Student: How does a nanobody grip a site where exposed strands put acidic side chains right beside greasy ones? The target is a cyclic nucleotide-binding domain-containing protein from Micrococcales.

Target sequence: MPPDLDLYWQNYDRTLATIRAERPSTFAGLKLILDRFEPPSSGDAFFPGGADDTLALALMSAGWSVDFEEADYLYTAVHPKSGAVIQHVEGDLYCLLEGTVPSATDSPRSH

Starting nanobody: QVQLQESGGGLVQAGGSLRLSCAVSGIDVSRAVIYWYRQAPGKQRELVAIILRSGVAAYADSAKGRFTISRDNTKNTVYLQMDNLKPEDTAVYYCNAFRRRTNYWGQGTQVTVSS

Co-folded model of the target and the binder:
Amino acid sequence: MPPDLDLYWQNYDRTLATIRAERPSTFAGLKLILDRFEPPSSGDAFFPGGADDTLALALMSAGWSVDFEEADYLYTAVHPKSGAVIQHVEGDLYCLLEGTVPSATDSPRSH
Amino acid sequence: QVQLQESGGGLVQAGGSLRLSCAVSGIDVSRAVIYWYRQAPGKQRELVAIILRSGVAAYADSAKGRFTISRDNTKNTVYLQMDNLKPEDTAVYYCNAFRRRTNYWGQGTQVTVSS
């Protein structure tokens, strides 16, 4: 068994599952999860497999709206509640708008 | 050939409203992601609003609750409704369409908000 391949793909799948479960709604929240798997070499964040839709599907499950451009690897994702906007290009992610969510102490009607 | 033409800018008092228009030719606005950017003198251009092909919109924090992006596919035009304007909103406003890895820009329209 190759020493790191099974662990690598387990961590890959775990990263996607973490996105689905924790439902990050801002770029900073998403980046924290992605950087634990693999920090970026370019762009603002990175997740391998940008040519398939696995990250896009996890983002949609987490409440993001995804707009595909020409191919499965070039898309824009928007979180409607936070206003976060990211662009994904072949594994690289670029933050266009960070997004914010009201905290319970900041919102007049948080309860 | 793709052309974007902004209009609707001008001078307005603080608390007032303006509606910017971005008339598009050469592509269908329904098939592009449309952005509104602004640039104040001596500052970097900043994203203000985006509308996806689906109609989902998002806004910069400085614009939330005051600005509304919309699209009229029959007129091939995108709008930015700006309410409760502040002097900090003074800038040149640009529409931008992204399609097929290419950004198309308008010439910009000046918005000036006086106190």
């Amino acid at each position: 068994m190759p020493p790191d391949l099974d662990l690598y793909w387990q961590n890959y799948d775990r990263t996607l599952a973490t996105i689905r479960a924790e439902r990050p709604s801002t770029f900073a929240g998403l980046k924290l999860i992605l950087d634990r798997f693999e920090p970026p070499s370019s762009g603002d964040a990175f997740f391998p497999g940008g040519a398939d839709d696995t990250l896009a599907l996890a983002l949609m499950s987490a409440g993001w709206s995804v707009d595909f451009e020409e191919a499965d690897y070039l898309y824009t994702a928007v979180h409607p509640k936070s206003g976060a906007v990211i662009q994904h290009v072949e594994g690289d992610l670029y933050c266009l708008l960070e997004g914010t969510v009201p905290s319970a102490t900041d919102s007049p009607r948080s309860h | 050939q793709v052309q974007l033409q902004e209009s609707g800018g001008g001078l307005v008092q603080a608390g007032g409203s303006l509606r910017l228009s971005c008339a598009v030719s050469g592509i269908d606005v329904s098939r592009a992601v449309i952005y509104w950017y602004r640039q104040a003198p001596g500052k970097q251009r900043e994203l203000v609003a985006i509308i996806l092909r689906s109609g989902v919109a998002a806004y910069a924090d400085s614009a939330k609750g005051r600005f509304t992006i919309s699209r009229d596919n029959t007129k091939n035009t995108v709008y930015l409704q700006m309410d409760n304007l502040k002097p900090e909103d003074t800038a040149v406003y640009y529409c931008n369409a992204f399609r097929r890895r290419t950004n198309y820009w308008g010439q910009g329209t000046q918005v000036t908000v006086s106190s």

Tutor: It has to cover nonpolar surface, such as the target's Val78 and Val85, without stranding the carboxylates of Asp67, Glu69 and Glu70 away from water or a partner. The structures here are computed, so every effect on binding is a prediction, not a measurement. Numbering runs sequentially along each chain, with no antibody scheme. We compare each variant with the reference, the best design so far.

Student: Going by the predictions, would I regret ordering Arg100Gln?

Tutor: No, predicted binding improves, and it becomes the reference. This CDR3 position hydrogen-bonds to the target's Glu69 through its backbone, which either residue can do. That unchanged contact doesn't explain the gain.

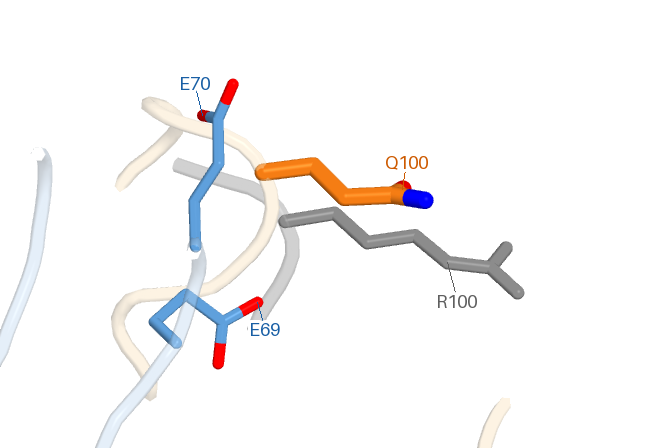
Arg100Gln near target Glu69 and Glu70, with the old side chain gray, the new one orange and target residues blue. These views use one predicted model apiece and draw its polar contacts as dashes; only those that persist from model to model count as bonds in the text.

Student: Is the Ile50Ser variant predicted to be the better binder?

Tutor: No, it is predicted to be far worse. Ile50 in CDR2 rests against the target's Val85, and with serine there is no reliable docked structure. A small hydroxyl side chain is probably a poor cover for that greasy spot.

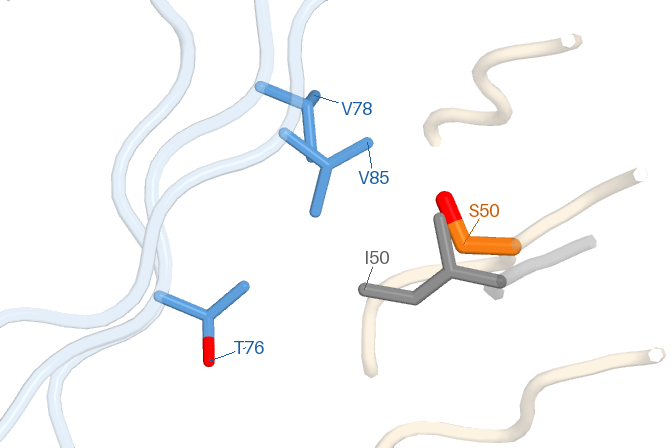
Ile50Ser beside target Thr76, Val78 and Val85.

Student: What is your verdict on Leu52Trp: help, hindrance or neither?

Tutor: A large predicted hindrance. Leu52 in CDR2 nestles among the target's Ser65, Asp67, Thr76 and Val78. The tryptophan variant can't be placed with confidence, plausibly because its rings need more room than those neighbors allow.

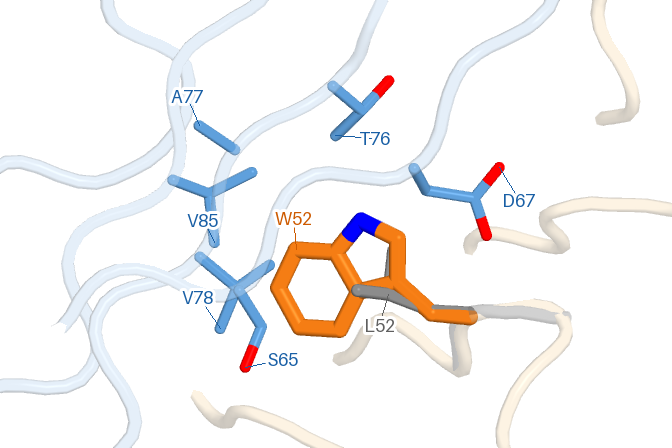
Leu52Trp, laid onto the earlier design's pose, with target Ser65, Asp67, Thr76, Ala77, Val78 and Val85.

Student: If we swap in Tyr35Lys and Arg53His, does the binder hold on differently?

Tutor: Yes, its predicted hold is much weaker. In the reference, CDR1's Tyr35 hydrogen-bonds to target Thr76 and Gln87 and leans on Leu96. CDR2's Arg53 lies against target Asp67, bonds to it through the backbone, and forms salt bridges with Asp67 and Glu69. The variant has no dependable pose, and we can't divide the blame between its substitutions.

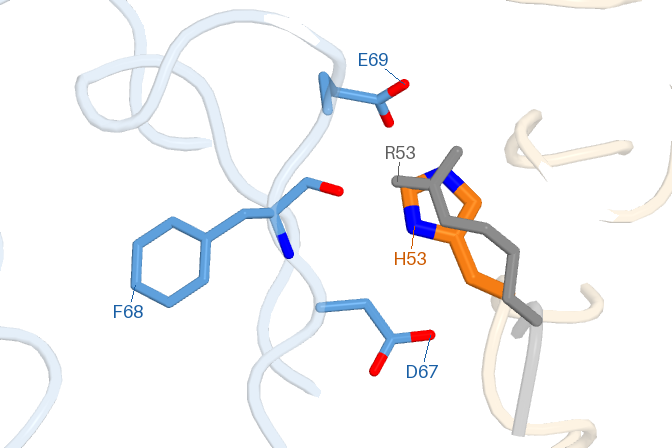
Arg53His near target Asp67, Phe68 and Glu69.

Student: Is Val33His an order I'd regret?

Tutor: Probably, since predicted binding falls sharply. Val33 in CDR1 sits against the target's Asp67. Histidine might seem a good partner for an acid, but no convincing complex emerges. Its wide, polar ring may fit poorly here.

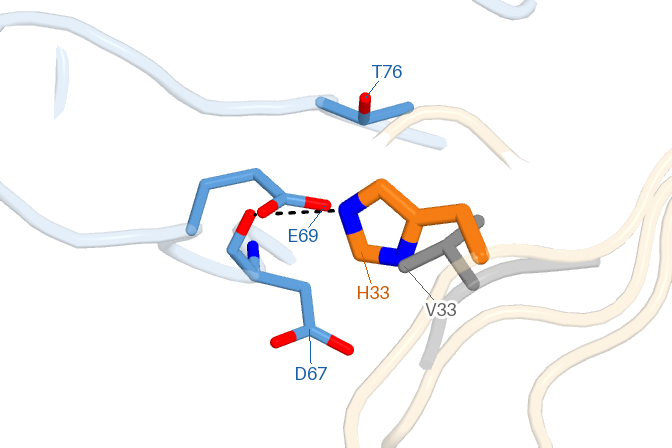
Val33His with target Asp67, Glu69 and Thr76.

Student: Does Val56Ile with Arg101Pro make a better predicted binder?

Tutor: No, a worse one. CDR2 position 56 touches the target's Ser65 with either side chain. In CDR3, Arg101 forms salt bridges with target Glu70 and Glu90, whereas proline makes no lasting contact. Losing those charge pairs is a likely cause, though the substitutions aren't separated.

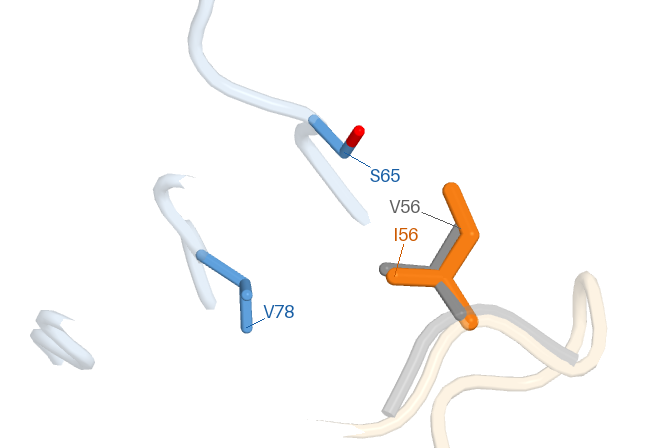
Val56Ile beside target Ser65 and Val78.

Student: How would you judge Arg53Tyr?

Tutor: A major hindrance to predicted binding, leaving no trustworthy pose. Tyrosine can donate a hydrogen bond, but it has no positive charge to replace the arginine's salt bridges with target Asp67 and Glu69.

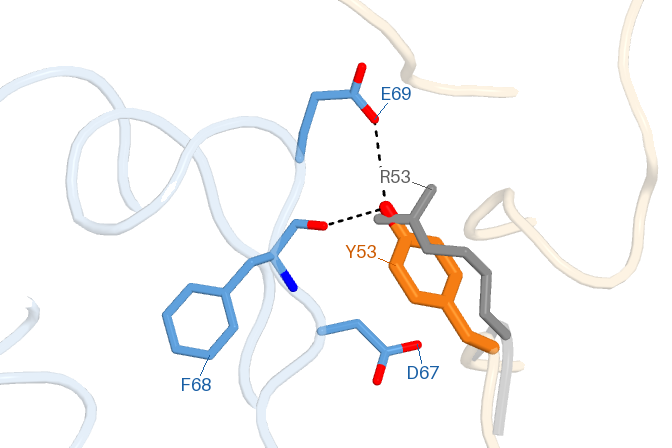
Arg53Tyr near target Asp67, Phe68 and Glu69.

Student: Does swapping in Leu52Thr change the grip?

Tutor: Yes, the predicted grip is far poorer, and the binder's placement becomes uncertain. Threonine is shorter and more polar than leucine, so it probably can't fill the space between target Ser65, Asp67, Thr76 and Val78. With tryptophan also faring badly, that suggests a narrow range of acceptable shapes.

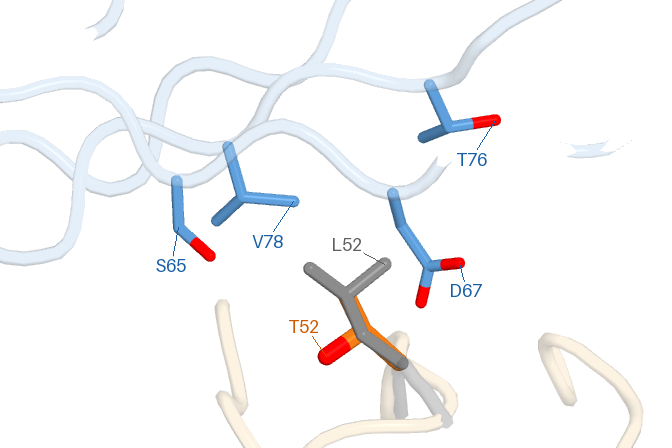
Leu52Thr among target Ser65, Asp67, Thr76 and Val78.

Student: Would I be sorry to order Arg31Ser with Leu52Ile?

Tutor: No, predicted binding improves, and both join Gln100 in the reference. CDR1 position 31 has no persistent target contact before or after. Ile52 keeps target Ser65, Asp67 and Val78 but gives up Thr76. Elsewhere, the binder's Phe98 now lies against target Glu69 and its Arg101 gains a backbone hydrogen bond to that residue, while its Val33 eases off Asp67. The binder may be settling differently, but neither substitution can take the credit alone.

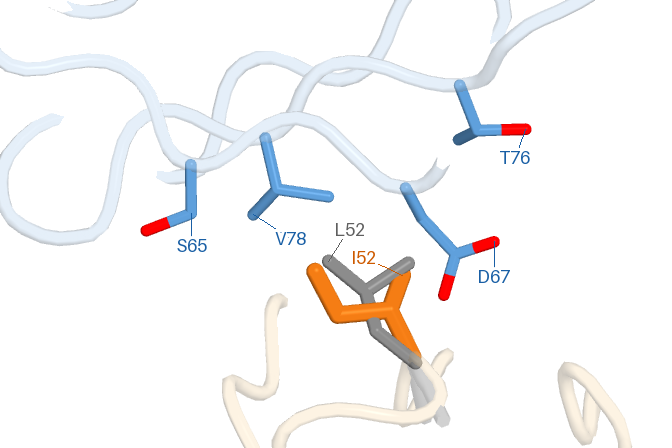
Leu52Ile among target Ser65, Asp67, Thr76 and Val78.

Student: Is Ile50Val predicted to bind better?

Tutor: No, worse. Isoleucine sits firmly on the target's Val85, while valine only grazes Val78 and Val85. The binder's Val33 regains contact with target Asp67, apparently without making up the loss. Valine stays greasy, which may be why it costs less than serine, but it seems to lack the reach.

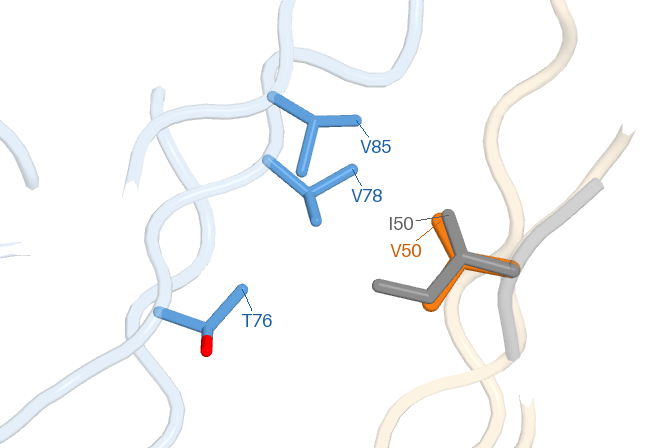
Ile50Val beside target Thr76, Val78 and Val85.

Student: Is Val56Ala a help, a hindrance or neither?

Tutor: A hindrance, by prediction. Val56 covers the target's Ser65 and Val78, and alanine's lone methyl hardly reaches them. The binder's Ile50 picks up contact with Val78, but the lost coverage probably matters more.

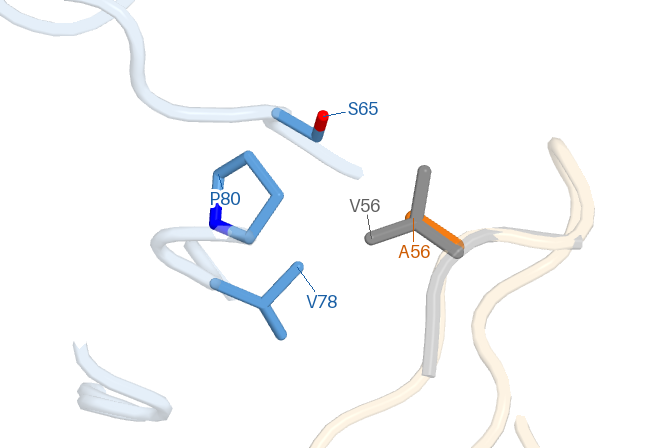
Val56Ala with target Ser65, Val78 and Pro80.

Student: If we put Arg53Tyr into the current reference, does the hold change?

Tutor: Yes, it is again predicted to weaken greatly, with no credible docking. The arginine still pairs with target Asp67 and Glu69 in this reference, and adding Ser31 and Ile52 doesn't appear to make those salt bridges dispensable.

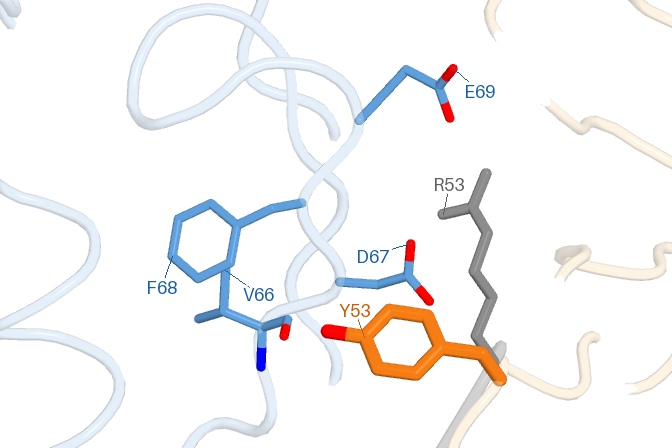
Arg53Tyr, laid onto the earlier design's pose, with target Val66, Asp67, Phe68 and Glu69.

Student: Would I regret ordering Ile50Asn with Arg101Ile?

Tutor: Probably, as predicted binding is far worse and no pose is well supported. Asparagine replaces the nonpolar partner of target Val85 with an amide. Isoleucine removes the charge from a binder residue that pairs with target Glu70, rests on Leu74 and makes a backbone bond to Glu69. Either could be responsible, or both.

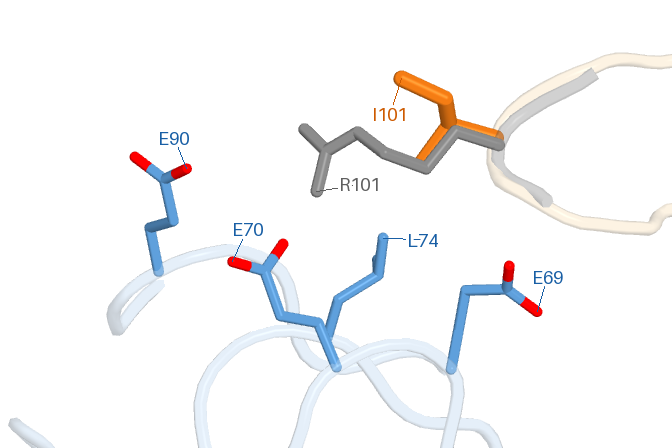
Arg101Ile, laid onto the earlier design's pose, with target Glu69, Glu70, Leu74 and Glu90.

Student: Is the variant with Tyr35Phe and Ala57Gly the better predicted binder?

Tutor: No, it is comparable, and the reference stays. In this reference Tyr35 only brushes target Thr76, Gln87 and Leu96, and phenylalanine keeps just the faint Leu96 contact. CDR2 position 57 skims target Val78 as either alanine or glycine. The lost hydroxyl and methyl seem to contribute little here.

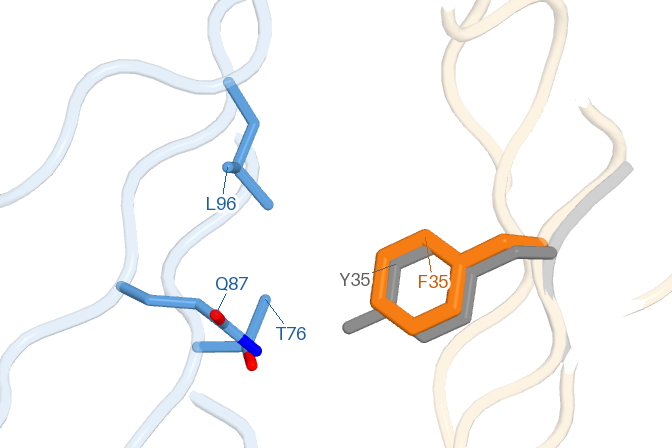
Tyr35Phe near target Thr76, Gln87 and Leu96.

Student: What is your verdict on Val33Ile?

Tutor: A predicted help, and it enters the reference. Valine now scarcely meets the target's Asp67, whereas isoleucine sits snugly against it. One extra carbon probably closes the gap without the breadth or polarity of histidine. Even an acidic residue offers carbon atoms to lean on.

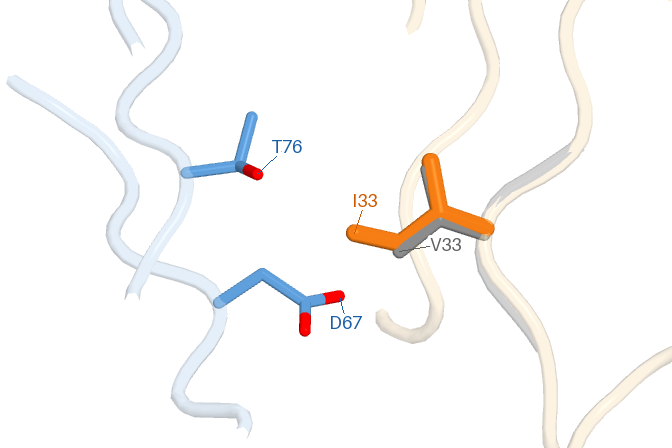
Val33Ile beside target Asp67 and Thr76.

Student: Does the binder hold on differently with Ile52Val?

Tutor: Yes, it is predicted to lose some hold. Isoleucine spans target Ser65, Asp67 and Val78, while valine keeps only Asp67. Both branch at the same carbon, so the likely problem is length.

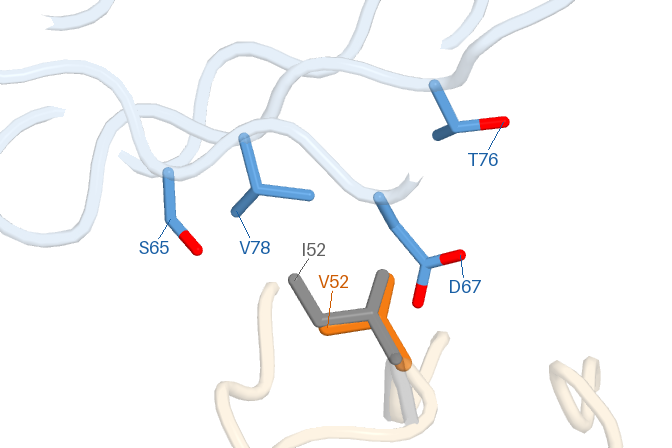
Ile52Val among target Ser65, Asp67, Thr76 and Val78.

Student: Is Arg53Gln with Val56Ile something I'd regret ordering?

Tutor: Probably, because predicted binding drops steeply and the complex can't be modeled with confidence. Glutamine can't form salt bridges with target Asp67 and Glu69, and isoleucine adds bulk where valine meets Ser65 and Val78. The tyrosine variants make me suspect the lost charge, but Val56Ile has no test on its own.

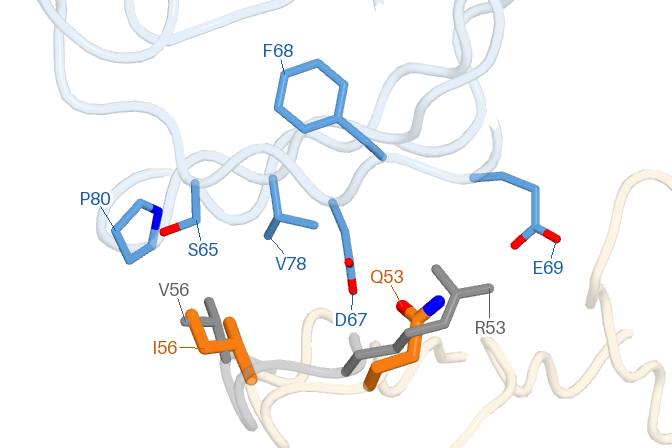
Arg53Gln and Val56Ile with target Ser65, Asp67, Phe68, Glu69, Val78 and Pro80.

Student: Does Arg53Pro come out as the better predicted binder?

Tutor: No, it comes out far worse. Proline still touches the target's Asp67, but both salt bridges go. So does the backbone hydrogen bond, in keeping with proline's lack of an amide hydrogen. The binder's Ile33 also comes away from Asp67.

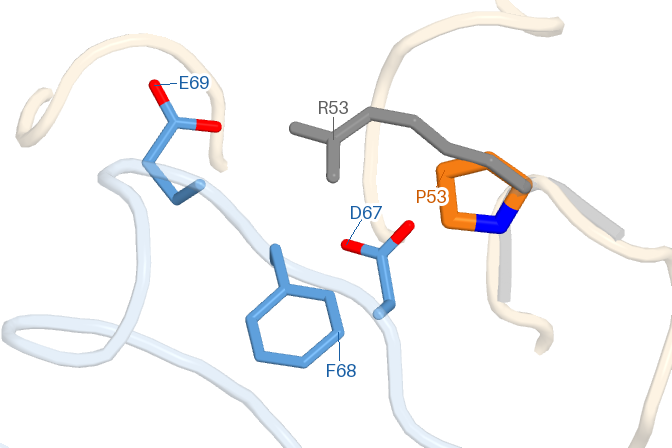
Arg53Pro near target Asp67, Phe68 and Glu69.

Student: And Arg53Lys: help, hindrance or neither?

Tutor: A predicted hindrance, though milder than the other replacements here. Lysine keeps the packing and backbone bond to target Asp67 and both salt bridges, and adds a hydrogen bond to the backbone of target Phe68. Those contacts don't explain the decline. Arginine's broad, flat guanidinium may simply engage two carboxylates better than a single ammonium does.

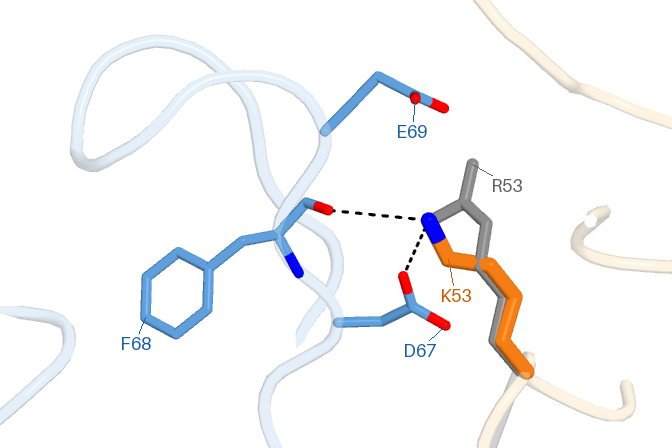
Arg53Lys near target Asp67, Phe68 and Glu69.

Student: Which design comes out best overall?

Tutor: The one carrying Arg31Ser, Val33Ile, Leu52Ile and Arg100Gln. It is predicted to bind far better than the start, with a confidently modeled interface.

Final sequence: QVQLQESGGGLVQAGGSLRLSCAVSGIDVSSAIIYWYRQAPGKQRELVAIIIRSGVAAYADSAKGRFTISRDNTKNTVYLQMDNLKPEDTAVYYCNAFRQRTNYWGQGTQVTVSS

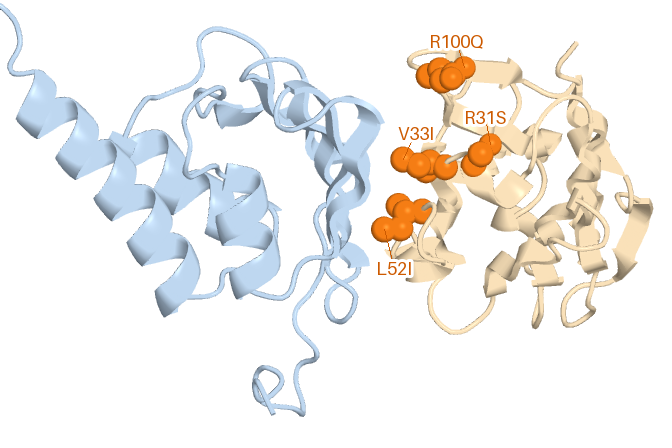
The whole final complex, with the target pale blue, the binder pale orange and side chains that differ from the start as orange spheres.

Student: So what does this target want from a binder?

Tutor: The predictions favor positive charge at its acids, with closely fitted aliphatic side chains alongside. Binder position 53 prefers arginine, bridging target Asp67 and Glu69. Arg101 looks worth keeping for target Glu70 and Glu90, though it is only ever replaced alongside another substitution. Charge isn't favored everywhere, since glutamine does better at binder position 100, where the contact is through the backbone.

For packing, they favor the binder's Ile33 on target Asp67, Ile50 on Val85, Ile52 (or leucine) across Ser65, Asp67 and Val78, and Val56 over Ser65 and Val78. The binder's Leu47, Ala58, Lys64 and Phe98 also make contact, but their preferences are untested.

The predictions argue against shortening the side chains at binder positions 50, 52 and 56, putting polar ones at 50 or 52, fitting a ring into 33 or 52, and above all removing the positive charge at 53.